Student: The target is a DUF7684 domain-containing protein from a Gammaproteobacteria bacterium, possibly a single domain of it: MQYLQLAPSGKPPNISGFQPYKAVVIIEAAITPTQQTRISHWLIESGCLYMMAWGDDCASWEESVQLANRAAFVTAEIPDQSLVITTWHEDELLKDVFWHAKYTAMHPCFILENVLLFILQRPKTNRASLLHMQISD

The starting binder is a nanobody, numbered sequentially along its chain: QVQLVESGGGLVQAGGSLRLSCVVSGSISSYAQQGWYRQAPGKQRELVAAIFYDRPAYYVDSVKGRFTISKDNAKKTVYLQMNSLKPEDTADYFCNLVSRRGSSGDVWGQGTQVTVSS

In silico complex, binder last:
């Protein structure tokens, strides 16, 4: 599991060597629609093929990533090898999202062994408890 | 509360065939994924075959050409036709439905045992 903590205005790193991967996206900060769209496109372009959203307004993140995946293709049908599967995890414990990531989050075309834990939070680390709540399973 | 009931497992000779059925108490077309997983003793659970958003089926390499997943939305049933069975196919087979609304909406069956003797 690889960890990425990013502020809403932060620039995502180049992780092209990590693809294909699945992502648990933990939303702990308020974000503008422009920032959400930019991060969603970055997830698609950097090789995310399965995205699991947890946290604030996580259903809107699931929708934003789906829209970014569709927008990457001029045809109405996304090619199977580029299809991004998305879920949102409302009213769930974070440990249940990690279980889903390990045992359920599969892709039709690739074995997804690489897991990105993407934490969207402000640089103030009053959320230290979230980082300590991470489950290494 | 959606429930799944798997059937069709059992003991079969190598080269034989089995058809697994997964009868669902609710709609299957509302799920993002309908699939079959297997887990052999001492091994990790693996996806065997799945239908994603009614797209062409996925198959793990070891079963391509031998296994066929299908579904019948009207009968609320997911099938796995297993042909040319090998001892390596011996495992517990699990039906699974994956919801867009994450793990609380995912549904698993109890599994059905398939044993392929040489």
């Amino acid at each position: 599991m690889q960890y990425l903590q990013l502020a809403p205005s932060g620039k995502p790193p180049n992780i092209s060597g990590f693809q294909p991967y699945k992502a648990v996206v933990i939303i702990e900060a308020a974000i503008t629609p422009t920032q959400q769209t930019r991060i969603s496109h970055w997830l698609i372009e950097s090789g995310c093929l399965y995205m699991m959203a947890w946290g604030d307004d996580c259903a809107s993140w699931e929708e934003s990533v789906q829209l970014a995946n569709r927008a990457a293709f001029v045809t109405a049908e996304i090619p199977d090898q580029s299809l991004v599967i998305t879920t949102w995890h409302e009213d769930e414990l974070l440990k249940d999202v990690f279980w889903h990531a390990k045992y359920t989050a599969m892709h039709p075309c690739f074995i997804l062994e690489n897991v990105l834990l993407f934490i969207l939070q402000r640089p103030k680390t009053n959320r230290a408890s979230l980082l300590h709540m991470q489950i290494s399973d | 509360q959606v429930q799944l009931v798997e059937s069709g497992g059992g003991l079969v000779q190598a080269g034989g065939s089995l058809r697994l059925s997964c009868v669902v108490s609710g709609s299957i077309s509302s799920y993002a994924q309908q699939g079959w997983y297997r887990q052999a003793p001492g091994k990790q659970r693996e996806l065997v075959a799945a239908i994603f958003y009614d797209r062409p089926a996925y198959y793990v390499d070891s079963v391509k050409g031998r296994f066929t997943i299908s579904k019948d939305n009207a009968k609320k049933t997911v099938y796995l036709q297993m042909n040319s069975l090998k001892p390596e196919d011996t495992a517990d087979y699990f039906c699974n439905l994956v919801s867009r609304r994450g793990s609380s909406g995912d549904v698993w069956g109890q599994g059905t045992q398939v044993t392929v003797s040489s």

Where do they meet?

Tutor: The site includes the target's strand residues I85 to W88, loops around I78, E92 and P108, and helical residues such as E62, H100 and T104. All structures and binding effects here are computed, not measured.

Student: Binder R101, in CDR3, packs against target W88 and forms a salt bridge with E90. Is it true that R101S would leave binding unaffected?

Tutor: Yes, predicted binding is essentially unaffected. Serine loses the salt bridge but still touches W88, suggesting that this charge pair adds little. The starting design stays.

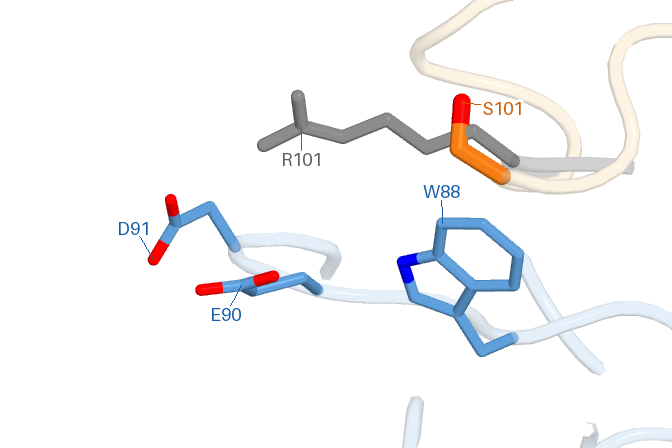
R101S is shown near target W88, E90 and D91, with the old side chain gray, the new one orange and target residues blue. In every panel, a dashed line is a polar contact in that particular model; a bond that most other predictions lack is treated as absent in the text.

Student: Binder V98, also in CDR3, rests against target T104. How would you classify the effect of V98I on binding?

Tutor: As a predicted decrease, so valine stays. The variant has no reliable placement on the target. There may be no room for the extra carbon, but no contacts confirm that.

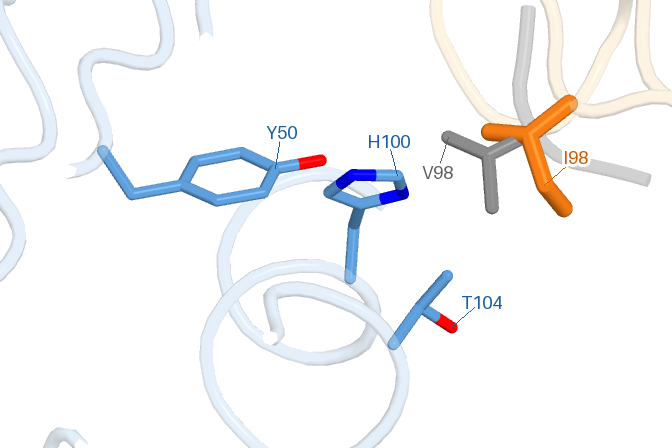
V98I is shown with target Y50, H100 and T104.

Student: Binder R100 in CDR3 forms a salt bridge with target E62, packs on W88 and hydrogen-bonds to it backbone to backbone. How does the R100Y variant bind compared with the best design so far?

Tutor: More weakly, the prediction says, and it is dropped. Its position is uncertain, so I can only guess that a rigid ring fits poorly beside the target's strand.

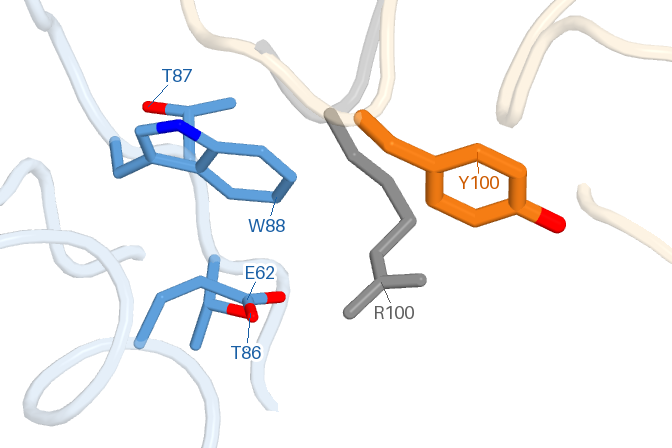
R100Y, laid onto the earlier design's pose, is shown with target E62, T86, T87 and W88.

Student: In CDR2, F52 packs on target I85 and P108, while Y53 grazes Q66, L83 and T86. R55 bonds to the target's I78 backbone, pairs with D80 and touches L83. Would F52S, Y53F and R55Y together leave binding unaffected?

Tutor: No, predicted binding drops, and no convincing complex emerges. Losing a hydrophobic ring or a salt bridge could hurt, but the substitutions cannot be judged separately. None is kept.

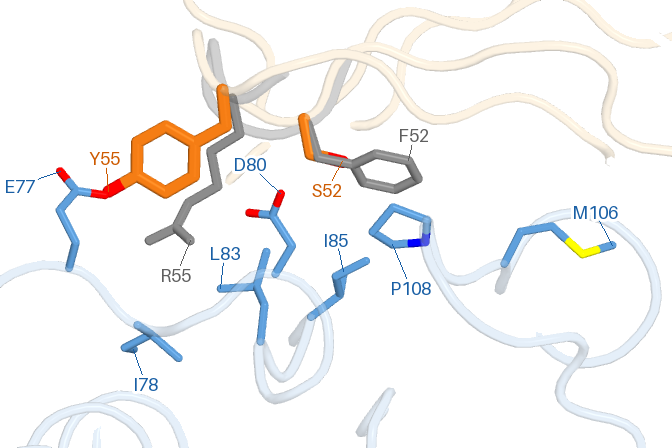
R55Y and F52S, laid onto the earlier design's pose, are shown with target residues including I78, D80, I85 and P108.

Student: Binder D106 in CDR3 hydrogen-bonds to target H100. Does D106N increase binding, decrease it or leave it unchanged?

Tutor: It increases predicted binding, making this the best design so far. Asparagine hydrogen-bonds to target T104 instead and packs against it, and binder W108 also reaches T104. A neutral amide, which can donate as well as accept hydrogen bonds, may suit this spot.

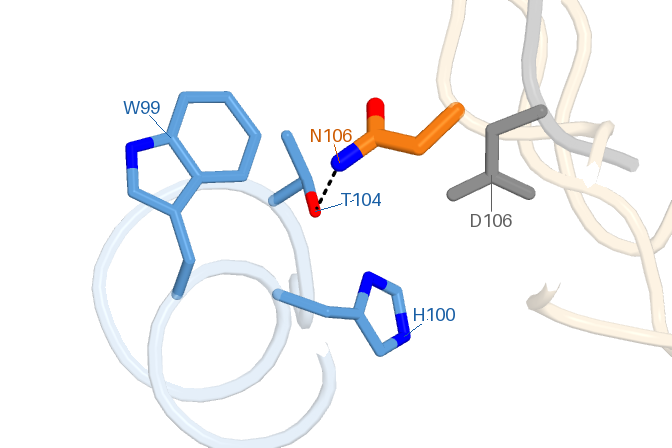
D106N is shown with target W99, H100 and T104.

Student: Binder R100 still has its salt bridge to target E62 and its backbone bond to W88. How does the R100S variant compare?

Tutor: It is predicted to bind far more tightly, and joins D106N in the best design so far. Serine gives up the salt bridge but keeps a backbone hydrogen bond to W88. Binder Q33 gains bonds to target Y50 and the T104 backbone, binder Y37 moves from target M106 to T104, and binder N106 loses its T104 bond. Perhaps the small side chain lets the interface settle differently.

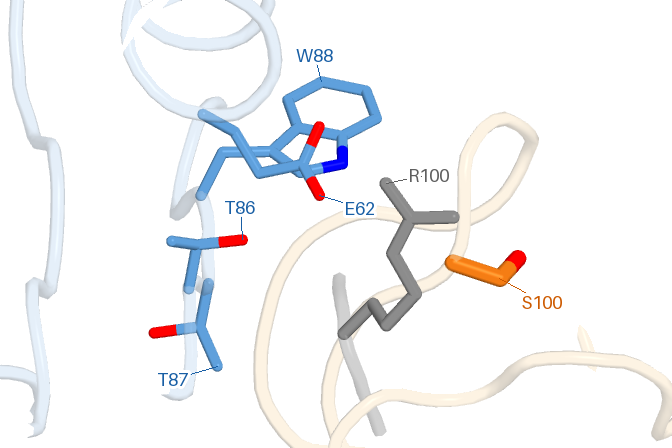
R100S is shown with target E62, T86, T87 and W88.

Student: In CDR1, A32 brushes target I85, T86 and T87, and Q33 has those bonds to Y50 and T104. P56 in CDR2 makes no lasting contact. Is binding unaffected by A32V, Q33R and P56V together?

Tutor: No, predicted binding rises, and all three are carried forward. The binder shifts: V32 packs on target I85, and V56 on D80 and P108. R33 loses the Y50 bond, keeps the T104 backbone bond and lies against T104 and M106. Added packing is a plausible reason, though no single substitution can take the credit.

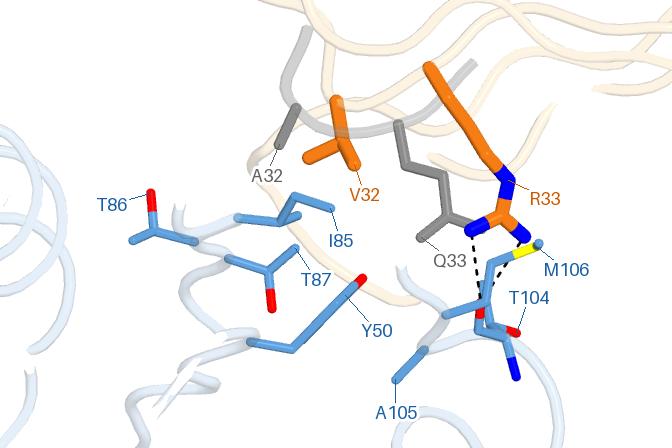
Q33R and A32V are shown with target residues including Y50, I85, T104 and M106.

Student: Binder A57 in CDR2 has no steady contact with the target. How would you classify A57T?

Tutor: Predicted binding is about unchanged, so alanine stays. Threonine only skims target P108, and binder R55 gains a salt bridge to target E77 without evident benefit.

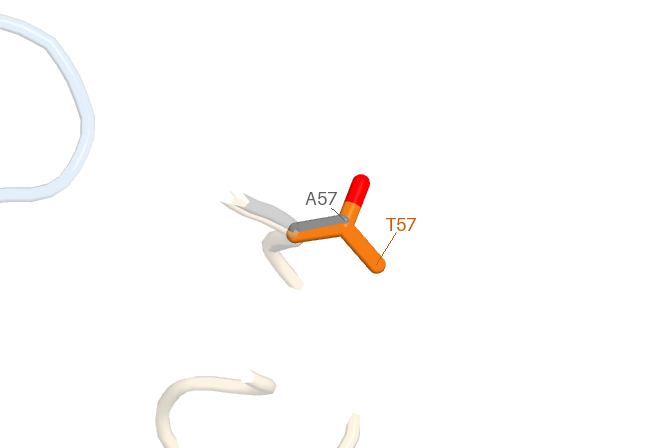
A57T is shown, with no target residue close enough to draw.

Student: Binder Y53 now packs on target L83 and I85 and bonds to the T86 backbone. S100 bonds to target E62 and W88, and S103 in CDR3 to E92 and the D96 backbone. How does a variant with Y53L, S100K and S103G bind?

Tutor: About as well as the best design so far, by prediction, so it is not adopted. L53 keeps the packing without the T86 bond, and G103 keeps only the backbone bond to E92. K100 forms a salt bridge with target E62 and packs on W88, retaining the backbone bond. Gains may offset losses, but a long side chain at binder position 100 is evidently tolerable in this combination.

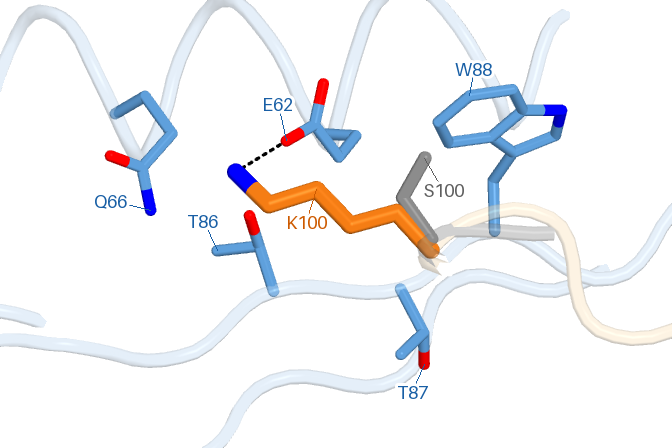
S100K is shown with target E62, Q66, T86, T87 and W88.

Student: Binder F52 packs on target I85, M106 and P108, A57 makes no steady contact, and binder N106 now only grazes target T104. Would F52Y, A57T and N106D leave binding unaffected?

Tutor: Yes, essentially, in the prediction, and none is kept. Y52 preserves the packing and adds a bond to the target's M106 backbone, while T57 and D106 hardly touch the target. Binder R55 gains a salt bridge to target E77, but binder V32 and R33 lose packing. The amide at binder position 106 may matter less by now, or its loss may be masked.

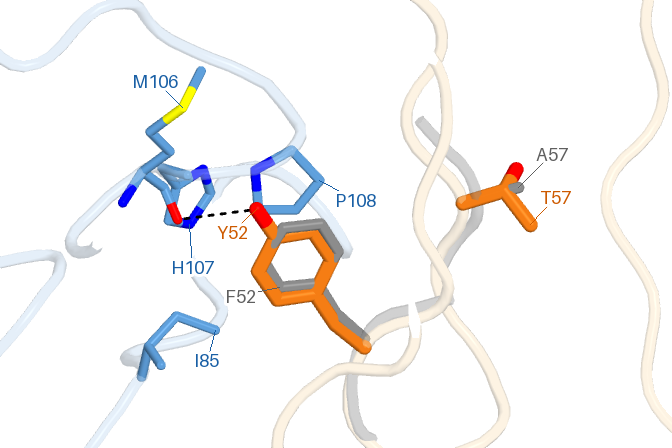
F52Y and A57T are shown with target I85, M106, H107 and P108.

Student: Binder R33 lies against target T104 and M106 and bonds to the T104 backbone. R101 packs on target W88 and now pairs with D91, and G102 bonds backbone to backbone with W88. How would you classify R33K, R101D and G102N together?

Tutor: As a large predicted decrease, so they are discarded. K33 scarcely reaches T104, and D101 keeps the W88 packing but loses the salt bridge. N102 keeps the backbone bond and adds contacts with target H89 and E92. Binder V32 and V98 also lose packing. Losing the R33 contacts, placing aspartate near the target's acidic loop or giving up glycine's flexibility could each contribute.

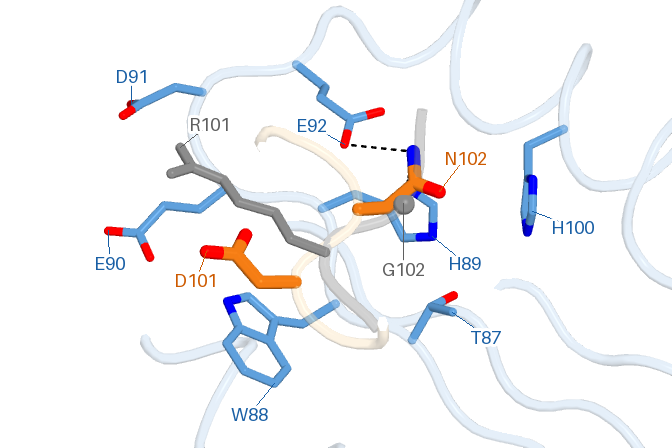
G102N and R101D are shown with target residues including W88, H89, E90, D91 and E92.

Student: Back to binder Y53, which packs on target L83 and I85 and bonds to the T86 backbone. How does the Y53W variant compare?

Tutor: It is predicted to bind far more weakly, so tyrosine stays. Tryptophan keeps that packing and reaches target P108, but the T86 bond goes, and binder Y58 loses contact with P108. The leucine variant also lacked that bond and held up, albeit with other substitutions, so bulk may be the larger problem.

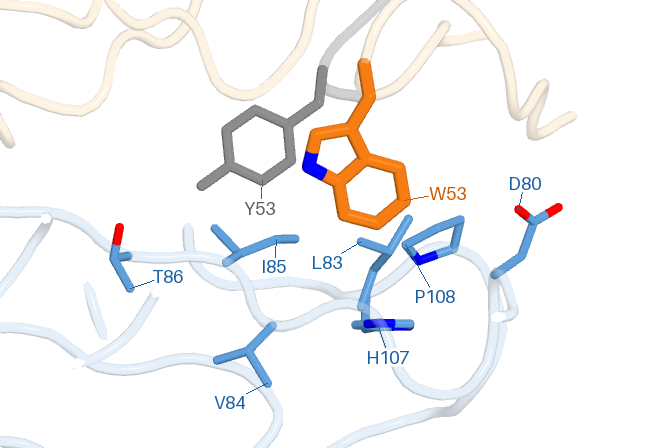
Y53W is shown with target residues including L83, I85, T86 and P108.

Student: Starting from the same tyrosine and contacts, would Y53Q leave binding unaffected?

Tutor: No, predicted binding drops, and it is set aside. Glutamine touches target L83 but loses I85 and the T86 bond, and binder Y58 again loses target P108. A polar side chain probably covers this hydrophobic patch less well than tyrosine or leucine.

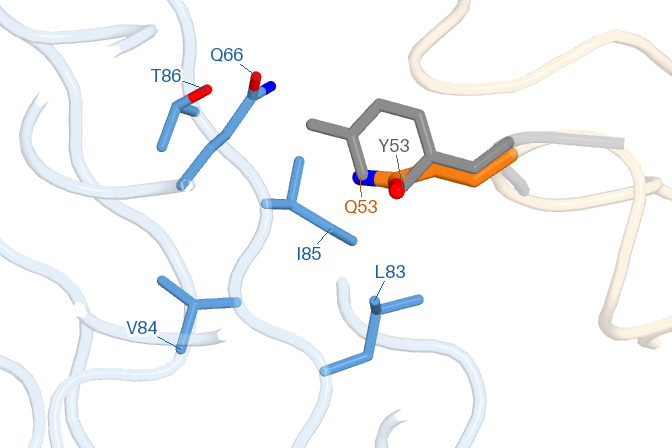
Y53Q is shown with target Q66, L83, V84, I85 and T86.

Student: Binder V56 packs on target D80 and P108. Is binding increased, decreased or unchanged with V56Q?

Tutor: Decreased, by prediction, so valine remains. Glutamine touches the same residues, leaving the contacts no help in explaining it. A compact nonpolar group may simply sit better against proline.

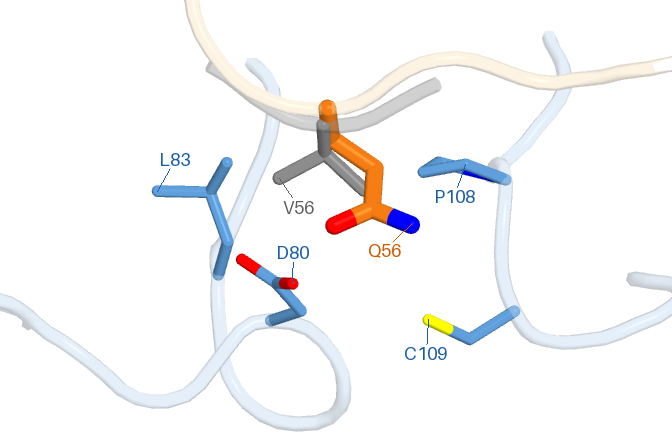
V56Q is shown with target D80, L83, P108 and C109.

Student: Binder F52 sits against target I85, M106 and P108. How does the F52I variant bind?

Tutor: More weakly, in the prediction, so it is not kept. Isoleucine touches all of those plus target H107, so no lost contact accounts for it. Since the tyrosine variant held up, a flat ring may fit this surface better.

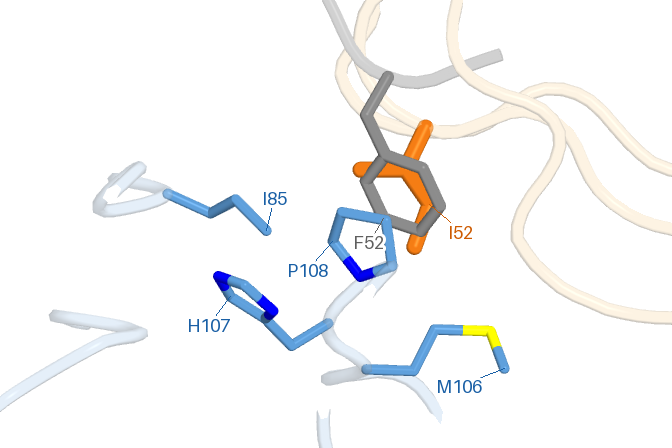
F52I is shown with target I85, M106, H107 and P108.

Student: Binder A57 still lacks a steady target contact. Is it true that A57V would leave binding unaffected?

Tutor: Yes, predicted binding is about the same, and alanine stays. Valine makes no lasting contact either. The salt bridge from binder R55 to target E77 reappears, again without clear benefit.

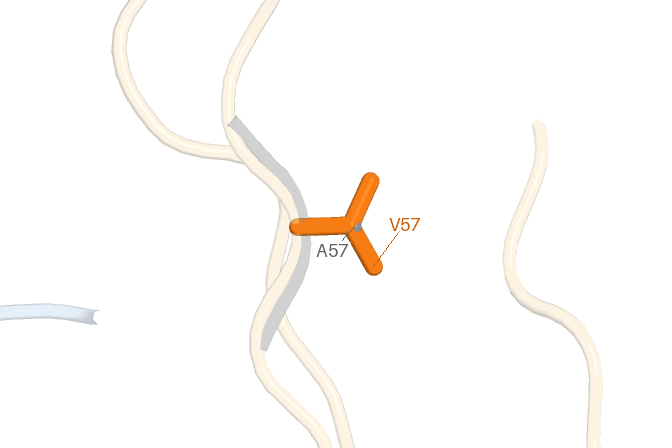
A57V is shown, with no target residue near enough to draw.

Student: Which design is best overall?

Tutor: The one with A32V, Q33R, P56V, R100S and D106N. Its interface is confidently modelled, and it is predicted to bind far better than the start: QVQLVESGGGLVQAGGSLRLSCVVSGSISSYVRQGWYRQAPGKQRELVAAIFYDRVAYYVDSVKGRFTISKDNAKKTVYLQMNSLKPEDTADYFCNLVSSRGSSGNVWGQGTQVTVSS

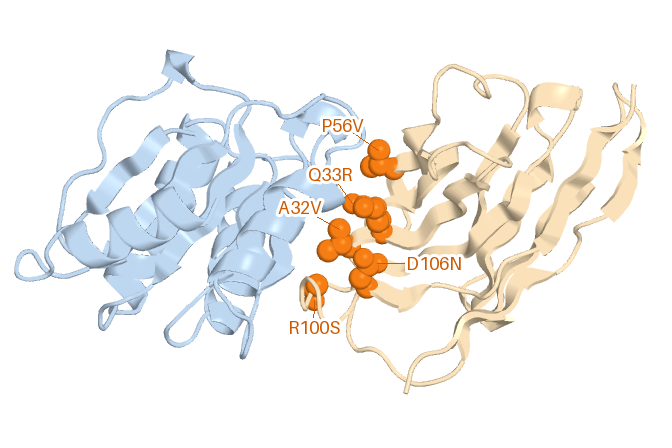
The final complex is shown with the target pale blue, the binder pale orange and side chains that differ from the start as orange spheres.

Student: What does this target want from a binder?

Tutor: The predictions favor covering its hydrophobic patch of L83, I85, M106 and P108. On the binder, that means an aromatic ring at 52, tyrosine at 53 and valine at 56, supported by V32, L47 and Y58. Binder R33 and V98 meet target T104, and binder R55 holds target I78 and D80, though neither arginine is tested alone.

In CDR3, they favor serine at 100, with backbone bonds from S100 and G102 to target W88 and from S103 to target E92. Asparagine at binder position 106 helps early and is less clearly needed later, while position 57 tolerates small substitutions.

They argue against isoleucine at binder positions 52 or 98, tryptophan or glutamine at 53, glutamine at 56, tyrosine at 100, and the combinations F52S, Y53F, R55Y and R33K, R101D, G102N. Fit appears to matter more here than extra salt bridges.